# Fitting a minibinder to a bacterial DUF2442 protein

The binder covers a patch of strands and a neighboring C-terminal loop on its target, a bacterial DUF2442 domain-containing protein. This surface mixes nonpolar side chains, charges and exposed backbone.

Target: MYLGVKDVKPLQDYKLLLTFENDEVRYFDMYPYLDLGIFSELRDIAKFNALSVKFDTIEWPNGADLDPEVLYSESSVEALPFTYDQL

Starting 93-residue binder: SPNAPANMSREEQIAALEEILRAARGFYKAGEWDKILFTYYAQNLERYEELSEEDRQELEAYMKIKKWSPEENEQAFELLEAVTERLLAALRQ

A model of the two together, with the target as the first chain:
């Protein structure tokens, strides 16, 4: 049994906050995926930010998606420091 | 987990809390503060032994609200700020 995603918030520098069905919010780094096939198009920040929740995971308009199990297992509650000093 | 506060030095715990405070203020100033960000930071604060039961209950009450009003959004930010500062005060003594 796996946890699905019910909400997503894109952040700066190709980072995501993911809300899972159990209400956990976890930090996910997309940077390692940006060299992989169809994900490379997501270096364009407008395309990256156009993601949405579809069913139980996240999907980009170009068809890129990730399995919820990957999103959970590779996400963290401990990815600090998380800064917004570009504001 | 490896970055739990229990696995950090006191100085590392202080630096991590200072970073939470700075980041949360940045998001709030940018108009990007929301329940997702609050829940993320509140879950991090809940890992500190110094967190009072009263503060834990208040943080959890805001996490349980399905959709925040604008007033609740502001109050949640102020709560996170206050709790983070109380933890910092406890660690700096």
């Amino acid at each position: 049994m796996y946890l699905g995603v019910k909400d997503v918030k894109p952040l700066q520098d190709y980072k995501l906050l993911l809300t899972f069905e159990n209400d956990e919010v976890r930090y996910f780094d997309m940077y390692p995926y940006l060299d992989l096939g169809i994900f490379s198009e997501l270096r364009d920040i407008a395309k990256f930010n156009a993601l949405s929740v579809k069913f139980d995971t996240i999907e980009w308009p170009n068809g890129a998606d990730l399995d919820p199990e990957v999103l959970y297992s590779e996400s963290s509650v401990e990815a600090l420091p998380f800064t917004y000093d570009q504001l | 987990s490896p970055n739990a506060p229990a696995n950090m030095s006191r100085e590392e715990q202080i630096a991590a809390l200072e970073e939470i405070l700075r980041a949360a203020r940045g998001f709030y100033k940018a108009g990007e503060w929301d329940k997702i960000l609050f829940t993320y930071y509140a879950q991090n604060l809940e890992r500190y032994e110094e967190l009072s039961e009263e503060d834990r209950q208040e943080l959890e009450a805001y996490m349980k609200i399905k959709k925040w009003s604008p007033e609740e959004n502001e109050q949640a930010f102020e709560l996170l700020e206050a709790v983070t500062e109380r933890l910092l005060a406890a660690l700096r003594q």

All structures and binding effects here are computed, and none has been tested experimentally. Each step edits the incumbent, the best binder so far. Edited residues belong to the binder, and their contact partners to the target.

## Step 1

Problem: Ala4 grazes target Glu78, and Gln43 hydrogen-bonds to the Val25 backbone. What follows from changing alanine 4 to tyrosine and glutamine 43 to phenylalanine?

Solution: Predicted affinity decreases sharply, with no reliable binding mode. Phenylalanine cannot supply glutamine's hydrogen bond, although either edit could be responsible.

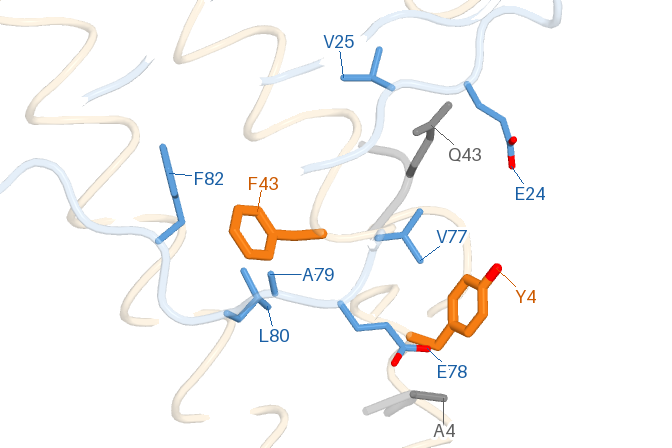
Glutamine 43 to phenylalanine and alanine 4 to tyrosine on the incumbent's pose, with old side chains gray, new ones orange, and target residues, including Val25 and Glu78, blue. Dashes in these pictures mark polar contacts in a single prediction; the description keeps to bonds found in a majority of the models.

## Step 2

Problem: In helix 1, Ala23 brushes target Phe82 and Thr83. In helix 2, Tyr40 rests against Leu17, Val25 and Tyr27 and hydrogen-bonds to the Ala79 backbone. What about alanine 23 to serine with tyrosine 40 to phenylalanine?

Solution: Predicted affinity increases, and both edits are kept. Ser23 meets Phe82, while Phe40 retains the ring's partners and adds Val77. This largely nonpolar patch may prefer a ring without a hydroxyl, but the edits' contributions are not separated.

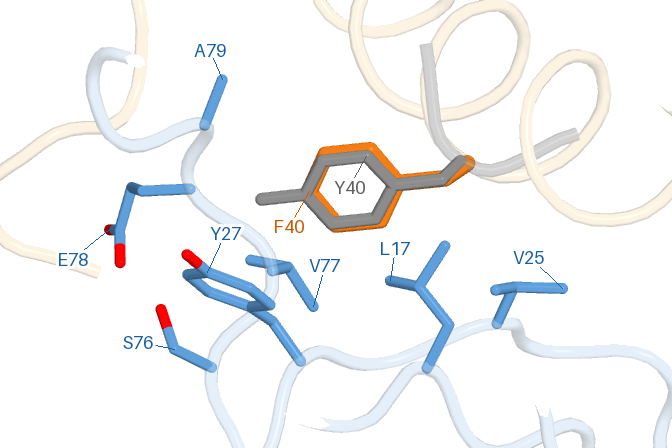
Tyrosine 40 to phenylalanine among target Leu17, Val25 and Tyr27.

## Step 3

Problem: Glu19 skims target Leu80 and Phe82, and Thr39 leans on Val25. How do glutamate 19 to isoleucine and threonine 39 to glycine fare?

Solution: They are predicted to destabilize the complex and are dropped. Ile19 finds no steady partner, Gly39 hardly reaches Val25, and binder Gln43 loses a hydrogen bond to target Asp23. Glycine may also loosen helix 2, outweighing packing gained nearby.

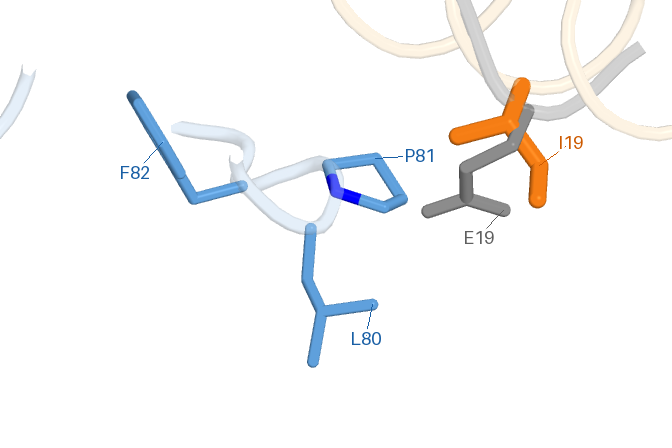
Glutamate 19 to isoleucine near target Leu80 and Phe82.

## Step 4

Problem: Ser23 contacts target Phe82, and Leu37 lies against Lys9 and Leu17. What do serine 23 to lysine and leucine 37 to phenylalanine do?

Solution: Predicted affinity decreases greatly, so the incumbent stays. No dependable pose emerges, perhaps because one or both larger side chains crowd the interface.

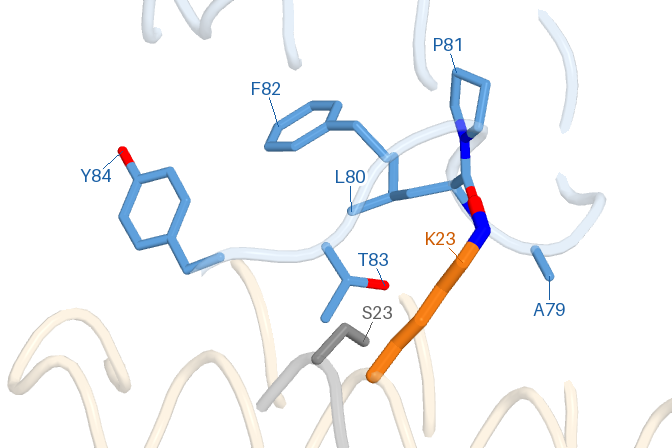
Serine 23 to lysine near target Phe82 and Thr83.

## Step 5

Problem: Ala30 grazes target Leu87, while Asp34, in a loop, forms a salt bridge with Lys9. What comes of alanine 30 to leucine and aspartate 34 to leucine?

Solution: The pair is predicted to destabilize the complex strongly and is discarded. The binder's placement becomes uncertain, plausibly because leucine cannot balance lysine's charge.

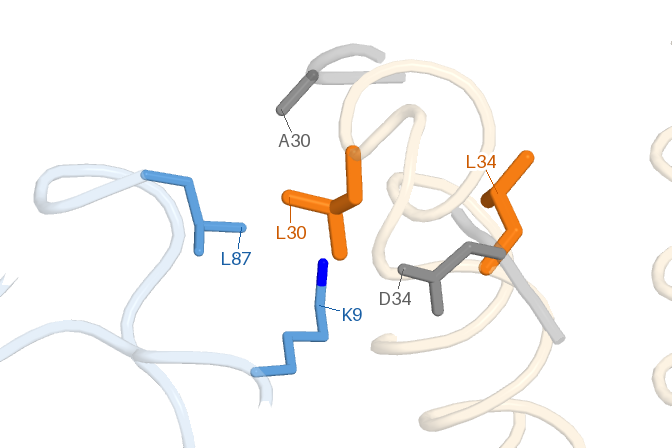
Alanine 30 to leucine and aspartate 34 to leucine, overlaid near target Leu87 and Lys9.

## Step 6

Problem: Arg22 contacts target Tyr84; Phe27 touches Leu11, Phe82 and Leu87; Ile36 meets Lys9 and Leu17; Gln43 hydrogen-bonds to the Asp23 and Val25 backbone. What happens with arginine 22 to tyrosine, phenylalanine 27 to tyrosine, isoleucine 36 to valine and glutamine 43 to asparagine?

Solution: Predicted affinity decreases steeply, with no trustworthy pose, and none is kept. The shorter Val36 and Asn43 may fall short of the strands, but four simultaneous edits obscure the cause.

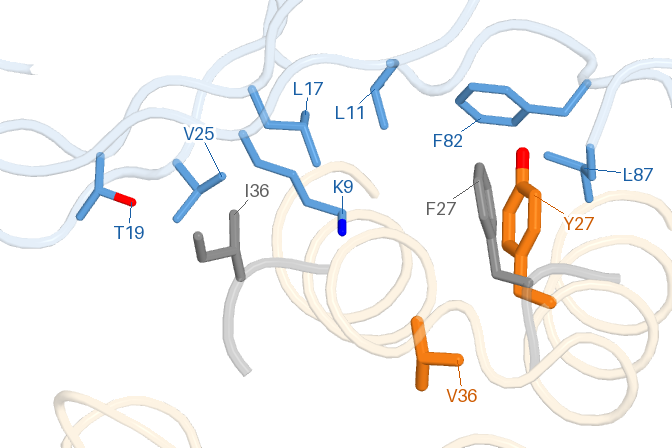
Phenylalanine 27 to tyrosine and isoleucine 36 to valine, overlaid near target Lys9, Leu11 and Leu17.

## Step 7

Problem: Glu19 still skims target Leu80 and Phe82, and Asp34 pairs with Lys9. How about glutamate 19 to leucine with aspartate 34 to serine?

Solution: Predicted affinity decreases, and the incumbent stands. Leu19 reaches Ala79, but Ser34 only brushes Lys9, which also loses binder Leu37. As in step 5, the missing salt bridge is a likely cost.

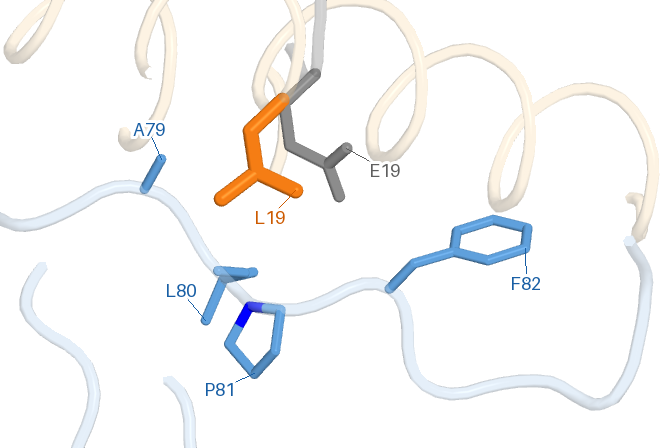
Glutamate 19 to leucine near target Ala79 and Leu80.

## Step 8

Problem: Ala16, Glu49 and Lys66 lack steady partners, and Glu19 lightly touches target Leu80 and Phe82. What results from alanine 16 to methionine, glutamate 19 to phenylalanine, glutamate 49 to phenylalanine and lysine 66 to glutamate?

Solution: Together they are predicted to stabilize the complex, and all carry forward. Phe19 settles against Leu80 and Pro81, Met16 grazes Leu80, and the other two remain off the interface. Nonpolar cover for the target loop may explain the gain.

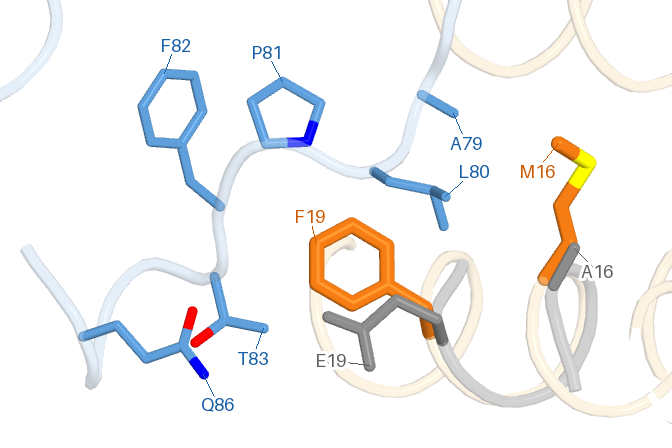
Glutamate 19 to phenylalanine and alanine 16 to methionine near target Leu80 and Pro81.

## Step 9

Problem: Arg22 now has no steady partner, whereas Phe40 contacts target residues including Leu17, Val25, Tyr27 and Glu78. What do arginine 22 to lysine and phenylalanine 40 to aspartate bring?

Solution: A large decrease in predicted affinity rules them out, and no convincing pose remains. A small, charged aspartate probably suits this nonpolar patch poorly.

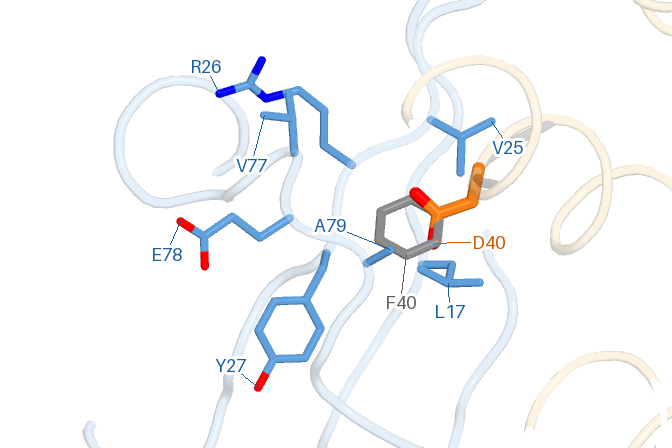
Phenylalanine 40 to aspartate, overlaid among target Leu17, Val25 and Tyr27.

## Step 10

Problem: Phe19 covers target Leu80 and Pro81, and Asn44 hydrogen-bonds to the Val77 and Ala79 backbone. What follows phenylalanine 19 to glutamine and asparagine 44 to valine?

Solution: Predicted affinity is essentially unchanged, so the incumbent remains. Both new side chains merely brush the loop, but binder Phe40 and Tyr41 pick up target Leu80, possibly compensating.

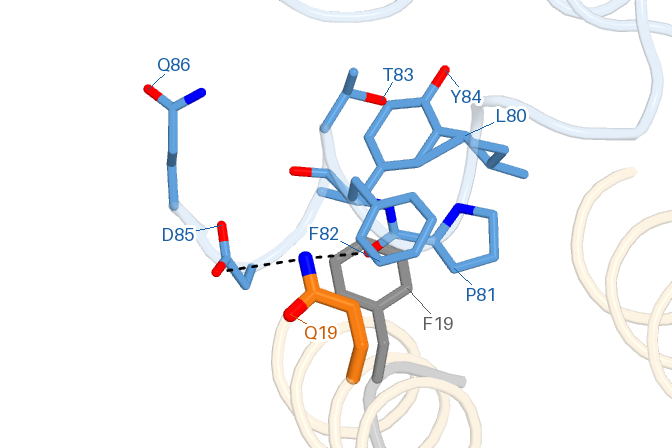
Phenylalanine 19 to glutamine near target Pro81, Phe82 and Thr83.

## Step 11

Problem: Neither Arg22 nor Gly26, both in helix 1, steadily touches the target. How do arginine 22 to alanine and glycine 26 to alanine fare?

Solution: Predicted affinity increases, giving a new incumbent. Ala26 meets target Tyr84, while Ala22 stays free. Besides adding contact, replacing flexible glycine may steady the helix.

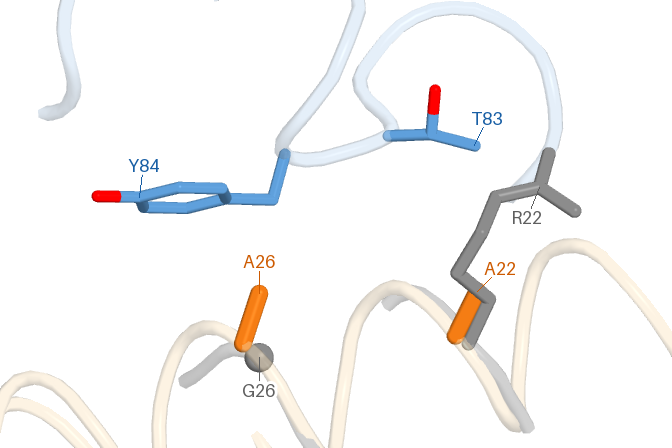
Arginine 22 to alanine and glycine 26 to alanine near target Thr83 and Tyr84.

## Step 12

Problem: Ile36 touches target Asp7, Lys9 and Leu17; Phe40 sits among Leu17, Val25, Arg26, Tyr27, Val77 and Ala79. What about isoleucine 36 to valine with phenylalanine 40 to tyrosine?

Solution: These edits are predicted to destabilize the complex greatly and are dropped. Val36 loses Asp7, and Tyr40 trades Val77 and Ala79 for Phe82 and a hydrogen bond to the Glu78 backbone. Binder Met16, Phe27 and Glu32 also lose contacts, suggesting a wider disturbance.

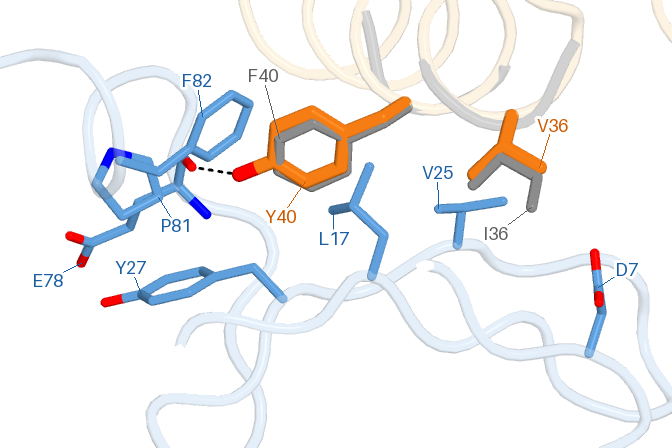
Phenylalanine 40 to tyrosine and isoleucine 36 to valine near target Asp7, Leu17 and Glu78.

## Step 13

Problem: Phe19 now contacts target Leu80 and Thr83, and Phe40 spans strands and loop. What comes of phenylalanine 19 to histidine and phenylalanine 40 to methionine?

Solution: Predicted affinity decreases sharply, and neither is kept. His19 only grazes Phe82, while Met40 stays in place but loses Arg26 and Val77. A flexible chain may fill this site less well than a ring.

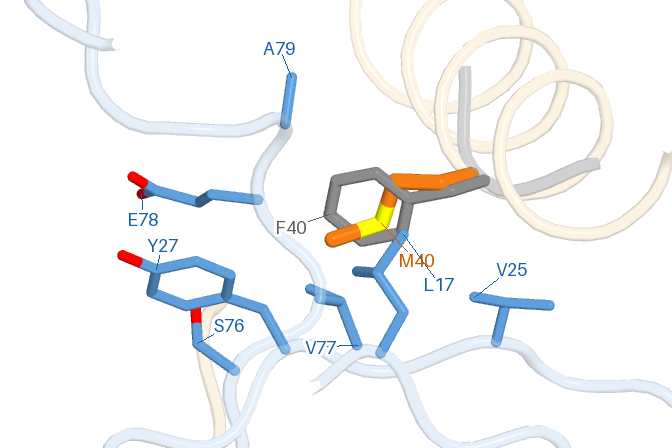
Phenylalanine 40 to methionine among target Leu17, Val25 and Tyr27.

## Step 14

Problem: Met16 rests on target Leu80, and Glu32 hydrogen-bonds through its own backbone to Lys9. What do methionine 16 to tyrosine and glutamate 32 to aspartate do?

Solution: They are predicted to stabilize the complex and join the incumbent. Tyr16 lies against Ala79 and Leu80 and hydrogen-bonds to the Ala79 backbone. Asp32 keeps its bond and adds a salt bridge to Lys9, perhaps because the shorter chain positions its charge better. Either edit may contribute.

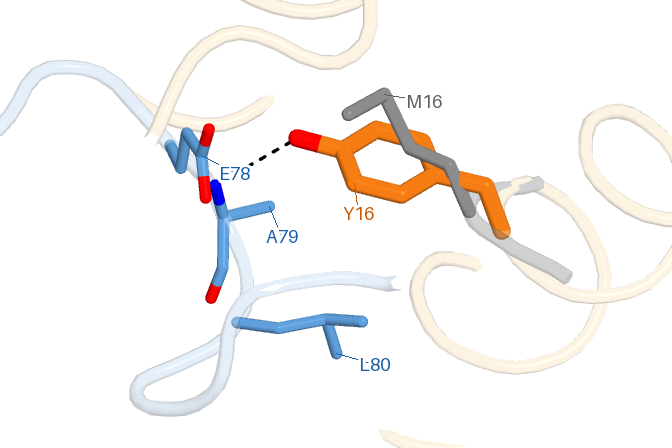
Methionine 16 to tyrosine near target Ala79 and Leu80.

## Step 15

Problem: Tyr16 holds target Ala79 and Leu80, while Phe19 now just skims Ala79. What follows tyrosine 16 to alanine and phenylalanine 19 to glutamate?

Solution: Predicted affinity decreases greatly, leaving the incumbent in place. Ala16 grazes Pro81, Glu19 brushes Phe82 and Tyr84, the binder shifts, and its Asp32 salt bridge breaks. Removing both rings probably releases the loop.

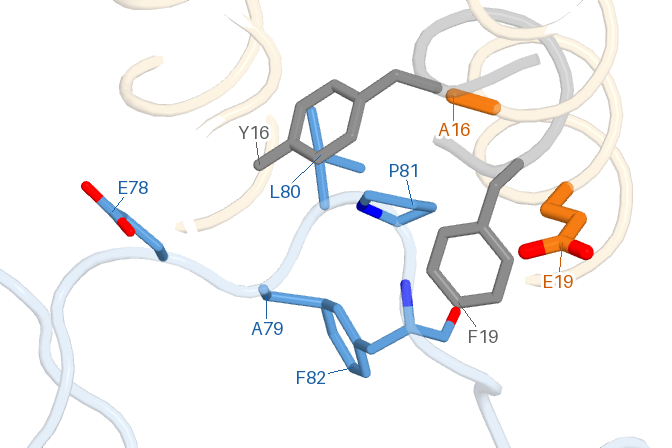
Tyrosine 16 to alanine and phenylalanine 19 to glutamate near target Ala79, Leu80 and Pro81.

## Step 16

Problem: Gln43 hydrogen-bonds to the target backbone at Asp23 and Val25, and Asn44 at Val77 and Ala79. How do glutamine 43 to tryptophan and asparagine 44 to glutamine fare?

Solution: They are predicted to destabilize the complex severely, yield no credible pose, and are discarded. Since position 44 accepts valine in step 10, bulky tryptophan displacing Gln43's bonds is the likelier cause.

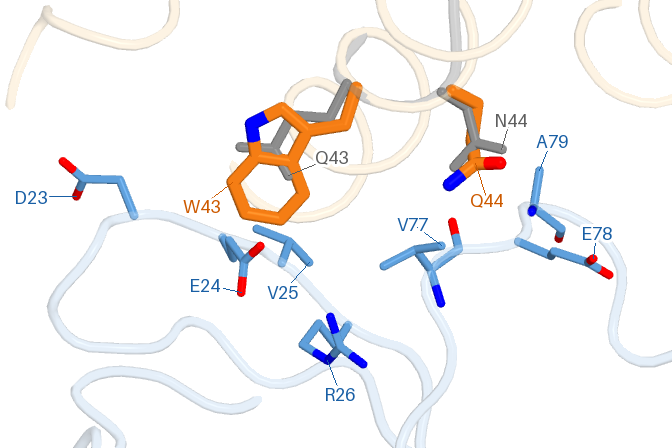
Asparagine 44 to glutamine and glutamine 43 to tryptophan, overlaid near target Asp23, Val25, Val77 and Ala79.

## What the target wants

The best design comes from step 14, with predicted affinity far above the start: SPNAPANMSREEQIAYLEFILASARAFYKAGDWDKILFTFYAQNLERYFELSEEDRQELEAYMKIEKWSPEENEQAFELLEAVTERLLAALRQ

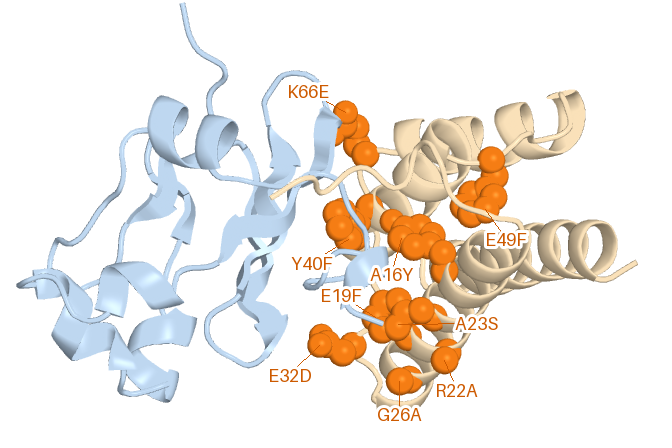
The final complex, with the target pale blue, the binder pale orange, and side chains that differ from the start as orange spheres.

Because edits always come in groups, individual preferences are inferences. The predictions favor a nonpolar center on helix 2: binder Phe40 against target Leu17, Val25 and Tyr27, supported by binder Ile36, Leu37 and Thr39. Around it, they favor aspartates at binder positions 32 and 34 for target Lys9, and glutamine at 43 for the strand backbone. On helix 1, they favor Tyr16 against the target loop, Phe27 against target Leu11, and small residues at 23 and 26.

Binder positions 19 and 44 appear more tolerant. The predictions disfavor designs that replace Phe40 or Gln43, neutralize Asp34, shorten Ile36 or Thr39, or enlarge positions 23 and 37 together.